Biochemist: The target is nuclear transport factor 2, and its sequence is MADQGSQFVTQYYTVFDNDRTQLGRFYTNVSKLSFEGDEFQGPDAIRAKLVGLPFKKVTHVISTVDCQITVDNKLLIAVLGQLKTDDDPPHSFFEIFSIGEENGSFMILNDIFRLSLHTM
The starting minibinder, 89 residues long, is GRGEVERRLEALERLIARYPDAKELGEEGLPLVFALWRQVNAIARLDPSEAQYERMRALLERVVDAEKAERMVDGAREVVEVLRAQRAQ

The two are predicted to dock like this:
């Protein structure tokens, strides 16, 4: 369970950090992303949002991964880490995933991302 | 409508005015960029004119380099195109 959650997060961020254009495969037509409060649904809109993030280079540095099996048999994953973009200073983030299984593959159903501890 | 686009452009300009030396601040870089990008995306969803897109780009260039400003605007336009395609289905 925790091993499966850590494996998923590593796979997802590896794809994210190497080629964001490939992220649509992790989402379904009913999947929702909340990114800094903006909501998107479905793999095309979610991919367009993540590809459109205004940086060329990105690295997710994982600090902690917490994982639970929900009462309806999904994986609930909470990630704490640092986001390193271009030549900017790193910033803390959290990301929450709800993961279901579709045809033997893990798929993100819910995704909540926010930078932590910083205000504008 | 047109009034809402103008109100959001004024809000974007006020946000930018709080950070006249943002390019030099470093530590406020990514949070500021995300805050700016949220405003740009909100405006793009209201179907601004080309002149209004140019004004957004010019405002952004006060605080980020031209390449980053262009990426923000182009990214927001692509998201809007996808959202409109979803509605047409």
């Amino acid at each position: 369970m925790a091993d499966q959650g850590s494996q998923f997060v590593t796979q997802y961020y590896t794809v994210f950090d190497n080629d964001r254009t490939q992220l649509g495969r992790f989402y379904t037509n009913v999947s929702k992303l909340s990114f800094e409060g903006d909501e998107f649904q479905g793999p095309d809109a979610i991919r367009a949002k993540l590809v459109g993030l205004p940086f060329k280079k990105v690295t997710h540095v994982i600090s902690t991964v917490d994982c639970q099996i929900t009462v309806d048999n999904k994986l609930l994953i909470a990630v704490l880490g640092q986001l390193k973009t271009d030549d900017d200073p790193p910033h803390s983030f959290f990301e929450i995933f709800s993961i279901g299984e579709e045809n033997g593959s893990f798929m993100i159903l819910n995704d909540i991302f926010r930078l932590s501890l910083h205000t504008m | 409508g047109r009034g809402e686009v103008e109100r959001r452009l004024e809000a974007l300009e006020r946000l930018i005015a709080r950070y006249p030396d943002a390019k030099e601040l470093g530590e406020e870089g990514l949070p500021l960029v995300f805050a700016l990008w949220r405003q740009v995306n909100a405006i793009a969803r209201l179907d601004p004119s080309e002149a209004q897109y140019e004004r957004m780009r010019a405002l952004l260039e006060r605080v980020v380099d031209a390449e980053k400003a262009e990426r923000m605007v182009d990214g927001a336009r692509e998201v809007v195109e996808v959202l409109r395609a979803q509605r047409a289905q």
Structures and outcomes here are all computed: whether a mutant binds better or worse is read from a structure prediction model's score for the interface, not from an experiment.

Biochemist: The first mutant carries two changes, A42->R/Q52->V. A42 is in the binder's helix 2 and Q52 in its helix 3, and neither has a steady contact with the target. Is this double mutant predicted to be better, worse, or the same as the starting design for binding?

Structural biologist: Better, by prediction, so both changes are carried forward. R42 now forms a salt bridge with the target's D38, and the binder's R45 packs against the target's F40. V52 still touches nothing on the target. Opposite charges meeting at D38 may well help, but the two changes came together, so neither can be given the credit.

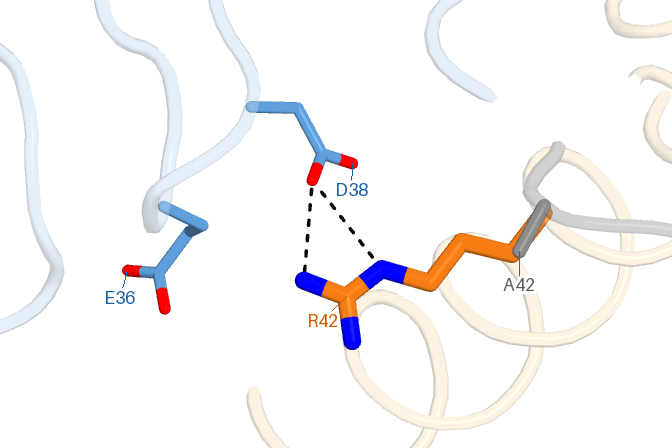
Close-up of A42->R beside the target's E36 and D38, with the old side chain in gray, the new one in orange and the target's residues in blue. The close-ups each come from a single predicted structure, whose polar contacts are dashed; the description keeps to bonds found in a majority of the models.

Biochemist: Next I'm planning to introduce R42->E, which reverses the charge on the residue that pairs with the target's D38. What happens to predicted binding?

Structural biologist: Predicted binding stays about where it is, and the incumbent keeps R42. E42 has no steady contact with the target, and the binder's L30 no longer packs on the target's L83. An acid can't form a salt bridge with D38, so the level result suggests that this bridge carries little weight by itself.

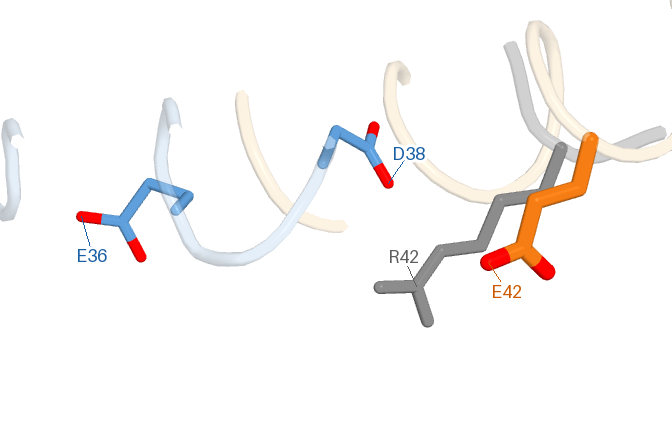
Close-up of R42->E, with the target's E36 and D38.

Biochemist: Now E78->G, in helix 4. E78 makes no steady contact with the target. Is this mutant predicted to bind the target weaker than the incumbent, or stronger?

Structural biologist: Stronger, most likely, and G78 joins the incumbent. The glycine itself only grazes the target's A48. Elsewhere, the binder's K68 gains a salt bridge with the target's D88, and its L83 packs on F40, while R45 lets go of F40. Glycine usually loosens a helix, so the predicted gain is not an obvious one, and the contacts don't clearly explain it.

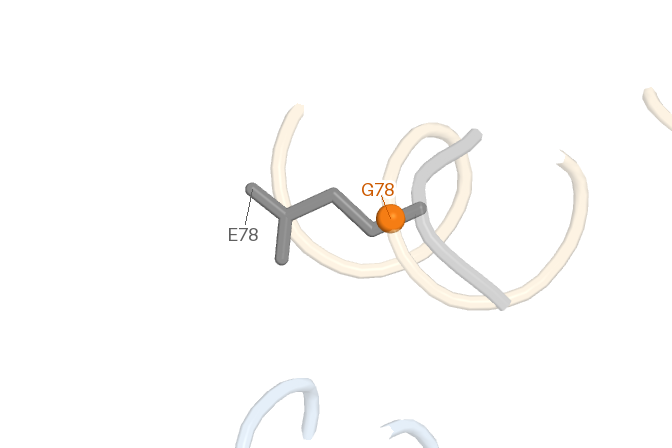
Close-up of E78->G, where no target residue is close enough to be drawn.

Biochemist: Tell me plainly whether G29->A helps or harms the binder's predicted binding. G29 is in helix 2 and just brushes the target's H91.

Structural biologist: It harms it, according to the model, so G29 stays. A29 loses even that light touch. Three neighbors on the binder lose contacts too: L30 with the target's L83, V33 with P54, and F34 with L53. The added methyl group is small, but it may be enough to unsettle how this helix rests on the target.

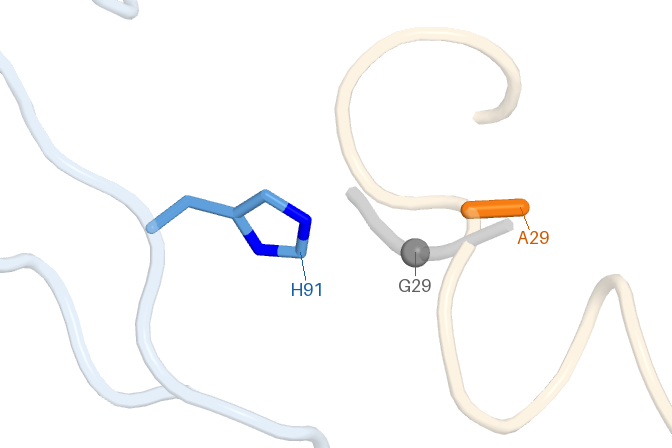
Close-up of G29->A, with the target's H91.

Biochemist: Q86 is in helix 4, where its side chain hydrogen-bonds to the backbone of the target's Q41. Is the Q86->W mutant predicted to be better, worse, or the same as the incumbent for binding?

Structural biologist: Much worse, by prediction, and Q86 stays. W86 finds no steady contact, and the hydrogen bond is gone. The binder's V82 also loses the target's A45, and its L83 loses F40. The likely reason is that a bulky ring can't replace a polar side chain that was bonding to the backbone.

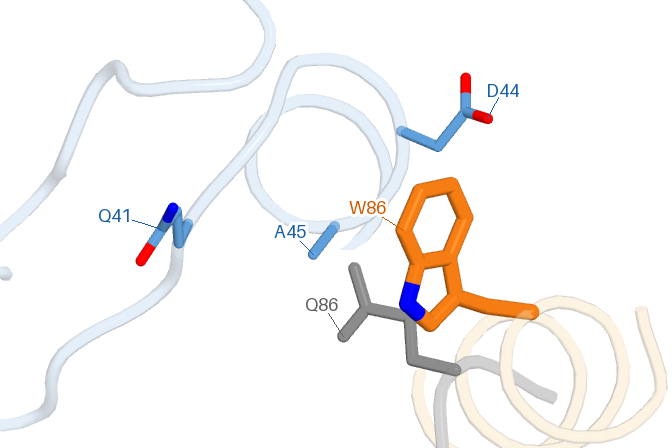
Close-up of Q86->W, with the target's Q41, D44 and A45.

Biochemist: I'm planning to introduce L30->F in helix 2. L30 packs on the target's L83, T85, H91 and L115. What happens to predicted binding?

Structural biologist: Binding is predicted to decrease, so L30 stays. F30 does reach the target, packing on F55, L83, T85, D88 and L115. But its neighbors on the binder pay for it: P31 loses L115, F34 loses F55, and K68 loses its salt bridge with D88. The ring is probably too large to fit here without disturbing its neighbors.

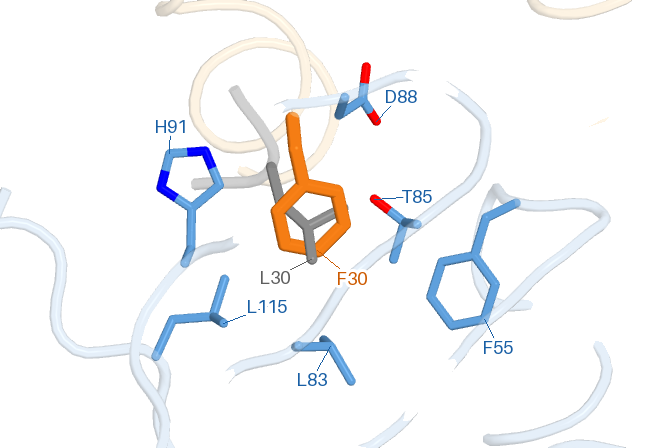
Close-up of L30->F, with the target's F55, L83, T85, D88, H91 and L115.

Biochemist: Another double mutant, F34->H/R45->M, both in helix 2. F34 packs on the target's F35, E36, L53, F55 and L115, while R45 makes only a light contact with F40. Is it predicted to bind the target weaker than the incumbent, or stronger?

Structural biologist: Far weaker, most likely, and neither change is kept. The model can't settle on how this mutant would dock, so there are no new contacts to read. Histidine is more polar than phenylalanine and suits a greasy surface less well, which may be the cause. Still, R45 changed at the same time, so the blame can't be assigned from this mutant alone.

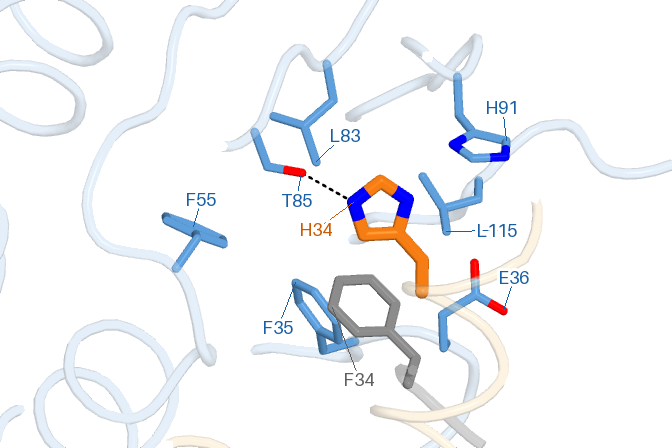
Close-up of F34->H, with the target's F35, E36, F55, L83, T85, H91 and L115.

Biochemist: Tell me plainly whether G75->F helps or harms predicted binding. G75 is in helix 4, lightly touching the target's G52.

Structural biologist: It harms it badly, by prediction, and G75 stays. Once more the model gives no trustworthy placement on the target, so the contacts can't be compared. Glycine has no side chain, and a large ring probably doesn't fit where the helix comes this close to the target.

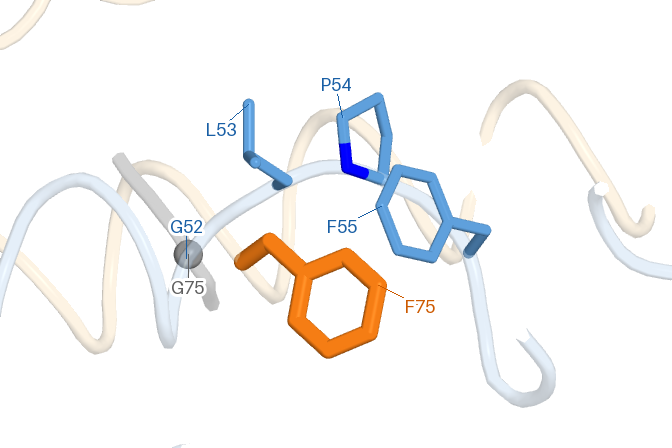
Close-up of G75->F, with the target's G52, L53, P54 and F55.

Biochemist: V82, also in helix 4, packs on the target's D44, A45 and A48. Is the V82->L mutant predicted to be better, worse, or the same as the incumbent?

Structural biologist: Much worse, the model says, so V82 stays. The predicted docking is too uncertain to describe L82's surroundings. Both side chains are greasy, so polarity isn't the issue. Leucine is one carbon larger, and that may be more than this spot against the target's small alanines can take.

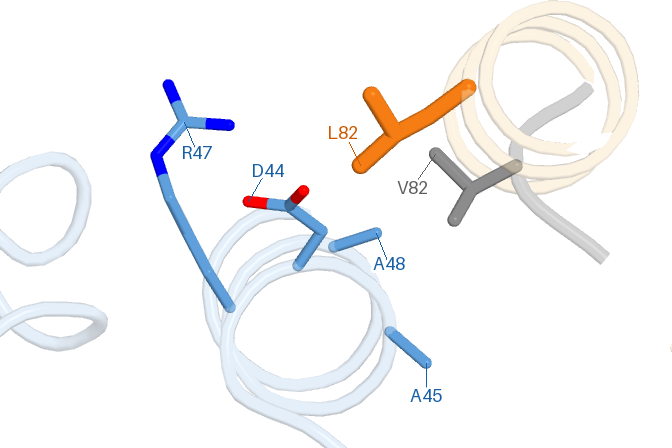
Close-up of V82->L, with the target's D44, A45, R47 and A48.

Biochemist: I'm planning to introduce W37->Q in helix 2. W37 packs on the target's K49, G52, L53 and P54. What happens to predicted binding?

Structural biologist: Binding is predicted to increase, and Q37 enters the incumbent. Its side chain hydrogen-bonds to the backbone of the target's G52 and still packs on P54. The binder's E27 gains a backbone hydrogen bond to H91, its R38 packs on D38, and its R71 packs on P54. Some contacts go: L30 with L83, K68 with D88, and L83 with F40. A smaller, polar side chain seems to suit this stretch of backbone better than a broad ring.

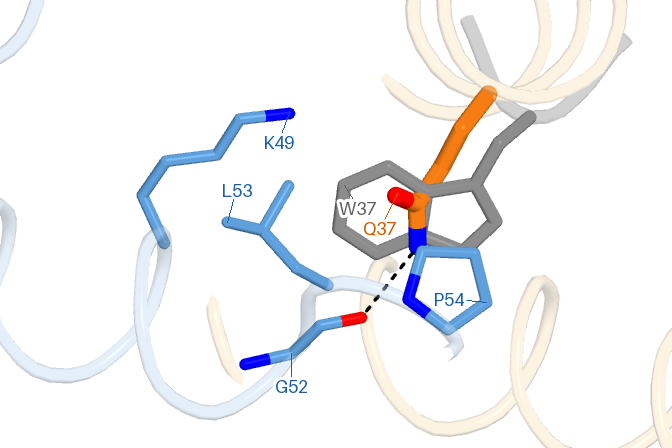
Close-up of W37->Q, with the target's K49, G52, L53 and P54.

Biochemist: A51, in helix 3, has no steady contact with the target. Is the A51->E mutant predicted to bind weaker than the incumbent, or stronger?

Structural biologist: Probably neither; the model puts them roughly equal, and A51 stays. E51 touches nothing on the target either. The hydrogen bond from the binder's Q86 to the backbone of Q41 drops out of this model, yet the prediction barely moves. A position without target contacts likely has little say in binding.

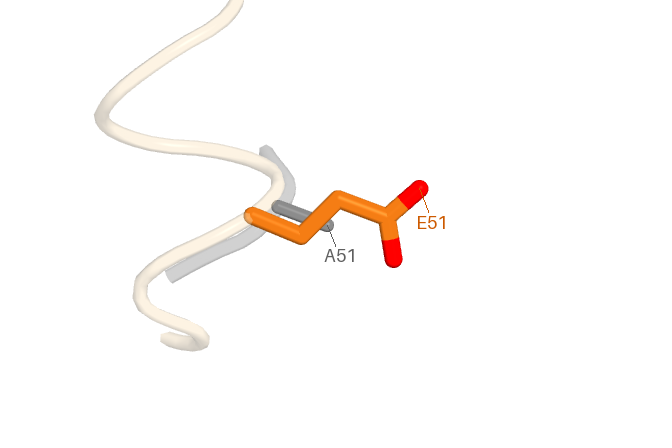
Close-up of A51->E, where no target residue is close enough to be drawn.

Biochemist: Tell me plainly whether V33->A helps or harms predicted binding. V33 is in helix 2 and packs on the target's P54.

Structural biologist: Neither, really, as far as the model can tell, and V33 stays. A33 still packs on P54, and the binder's F34 now reaches P54 as well. The smaller side chain appears to be enough here.

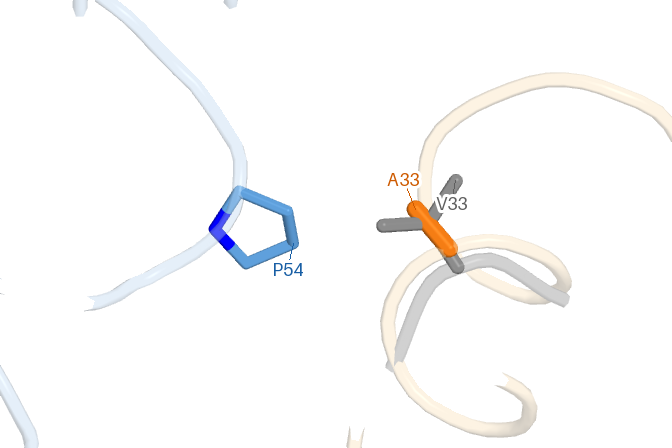
Close-up of V33->A, with the target's P54.

Biochemist: P31, in helix 2, packs on the target's H91, L115 and L117. Is the P31->M mutant predicted to be better, worse, or the same as the incumbent?

Structural biologist: About the same, by prediction, so P31 stays. M31 keeps L115 and L117 but lets go of H91. Both side chains are greasy, which probably matters more here than their exact shape.

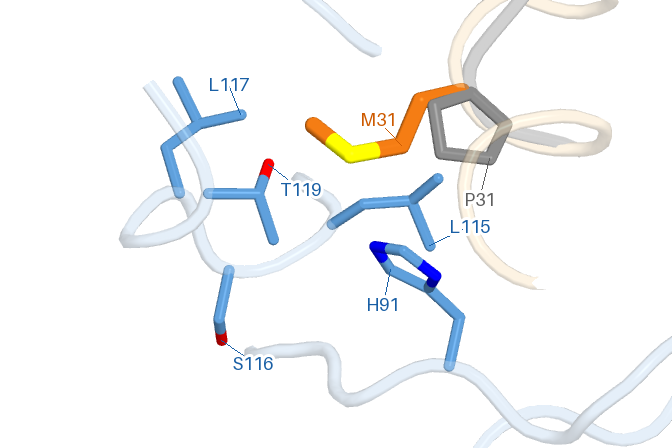
Close-up of P31->M, with the target's H91, L115, S116, L117 and T119.

Biochemist: I'm planning to introduce F34->N, this time on its own. F34 now packs on the target's F35, L53, F55 and L115. What happens to predicted binding?

Structural biologist: Predicted binding drops sharply, and F34 stays. N34 packs only on the target's E36. The binder's L30 loses T85, and Q37 loses both its hydrogen bond to G52 and its packing on P54. A small polar side chain probably can't cover this greasy surface the way an aromatic ring does. With position 34 changed alone, the predicted loss can be traced to it.

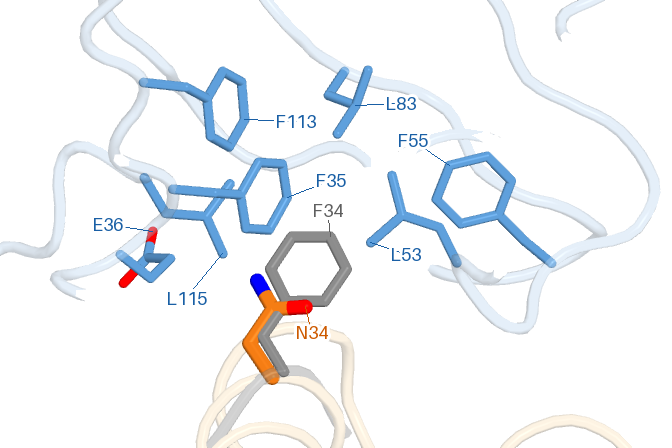
Close-up of F34->N, with the target's F35, E36, L53, F55, L83, F113 and L115.

Biochemist: Next, G26->N/R42->K. G26 is in a loop and grazes the target's P89; R42, in helix 2, holds the salt bridge with D38. Is this mutant predicted to bind weaker than the incumbent, or stronger?

Structural biologist: Weaker, most likely, so G26 and R42 both stay. N26 still only grazes P89, and K42 is left with a faint touch on D38 in place of the salt bridge. The binder's L30 also loses T85, F34 loses L53, and Q37 loses its bond to G52. Lysine keeps the positive charge, so charge alone doesn't explain the drop, and the two changes can't be separated.

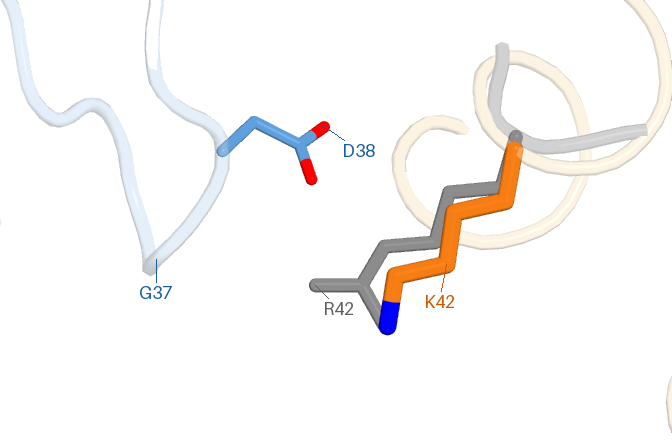
Close-up of R42->K, with the target's G37 and D38.

Biochemist: Tell me plainly whether M72->A helps or harms predicted binding. M72 is in helix 4 and packs on the target's P54.

Structural biologist: Neither, really, in the model's view, and M72 stays. A72 is shorter and only skims P54. The binder's F34 picks up P54, and K68 regains its salt bridge with D88, while Q86 loses its bond to Q41. Those gains may offset the losses.

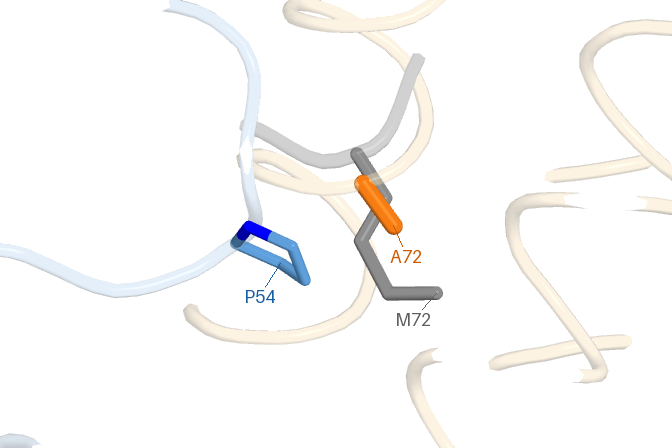
Close-up of M72->A, with the target's P54.

Biochemist: N41, in helix 2, lightly touches the target's K49. Is the N41->E mutant predicted to be better, worse, or the same as the incumbent?

Structural biologist: Better, by prediction, and E41 is carried forward. It packs on K49 and forms a salt bridge with it, though it also sits near the like-charged D38. The binder's L30 loses T85, and R38 loses its hydrogen bond to the backbone of E36. Attraction to K49 probably outweighs those costs.

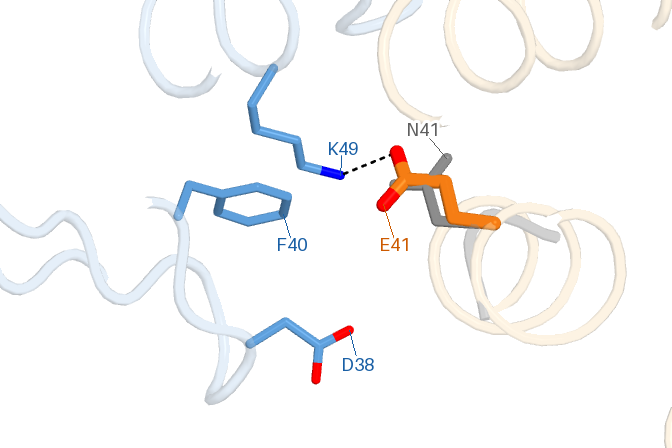
Close-up of N41->E, with the target's D38, F40 and K49.

Biochemist: So which design finishes on top?

Structural biologist: This last one, carrying A42->R, Q52->V, E78->G, W37->Q and N41->E. It is predicted to bind far better than the starting design, with a confident modelled interface. Its sequence is GRGEVERRLEALERLIARYPDAKELGEEGLPLVFALQRQVERIARLDPSEAVYERMRALLERVVDAEKAERMVDGARGVVEVLRAQRAQ

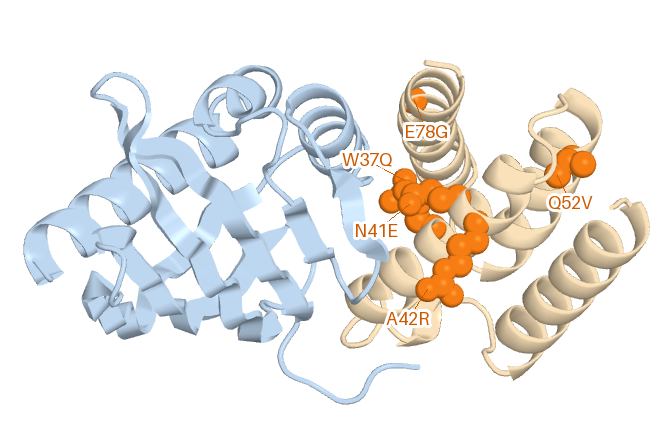
The whole final complex, with the target in pale blue, the binder in pale orange, and the side chains that differ from the start as orange spheres.

Biochemist: What does this target want from a binder?

Structural biologist: The predictions favor a greasy core on helix 2. Position 34 needs phenylalanine, set among the target's F35, L53, F55 and L115; asparagine does far worse there, as did histidine alongside a second change. Position 30 prefers leucine to phenylalanine. Positions 31, 33 and 72 are more forgiving: methionine at 31 and alanine at 33 or 72 come out level.

Where helix 4 runs close to the target, small is safer. Keep glycine at 75 and valine at 82, and avoid adding bulk at either. Glycine is also favored at 29, and at 78, though the reason there is unclear.

Elsewhere, match the target's polar groups. Glutamine suits 37, bonding to the backbone of G52, and 86, bonding to the backbone of Q41; tryptophan is predicted to do worse at both. Glutamate at 41 pairs with K49. Arginine at 42 can pair with D38, but glutamate comes out level there, so I wouldn't lean on that bridge. Lysine at 42 was only tried together with a change at 26, so its effect remains open.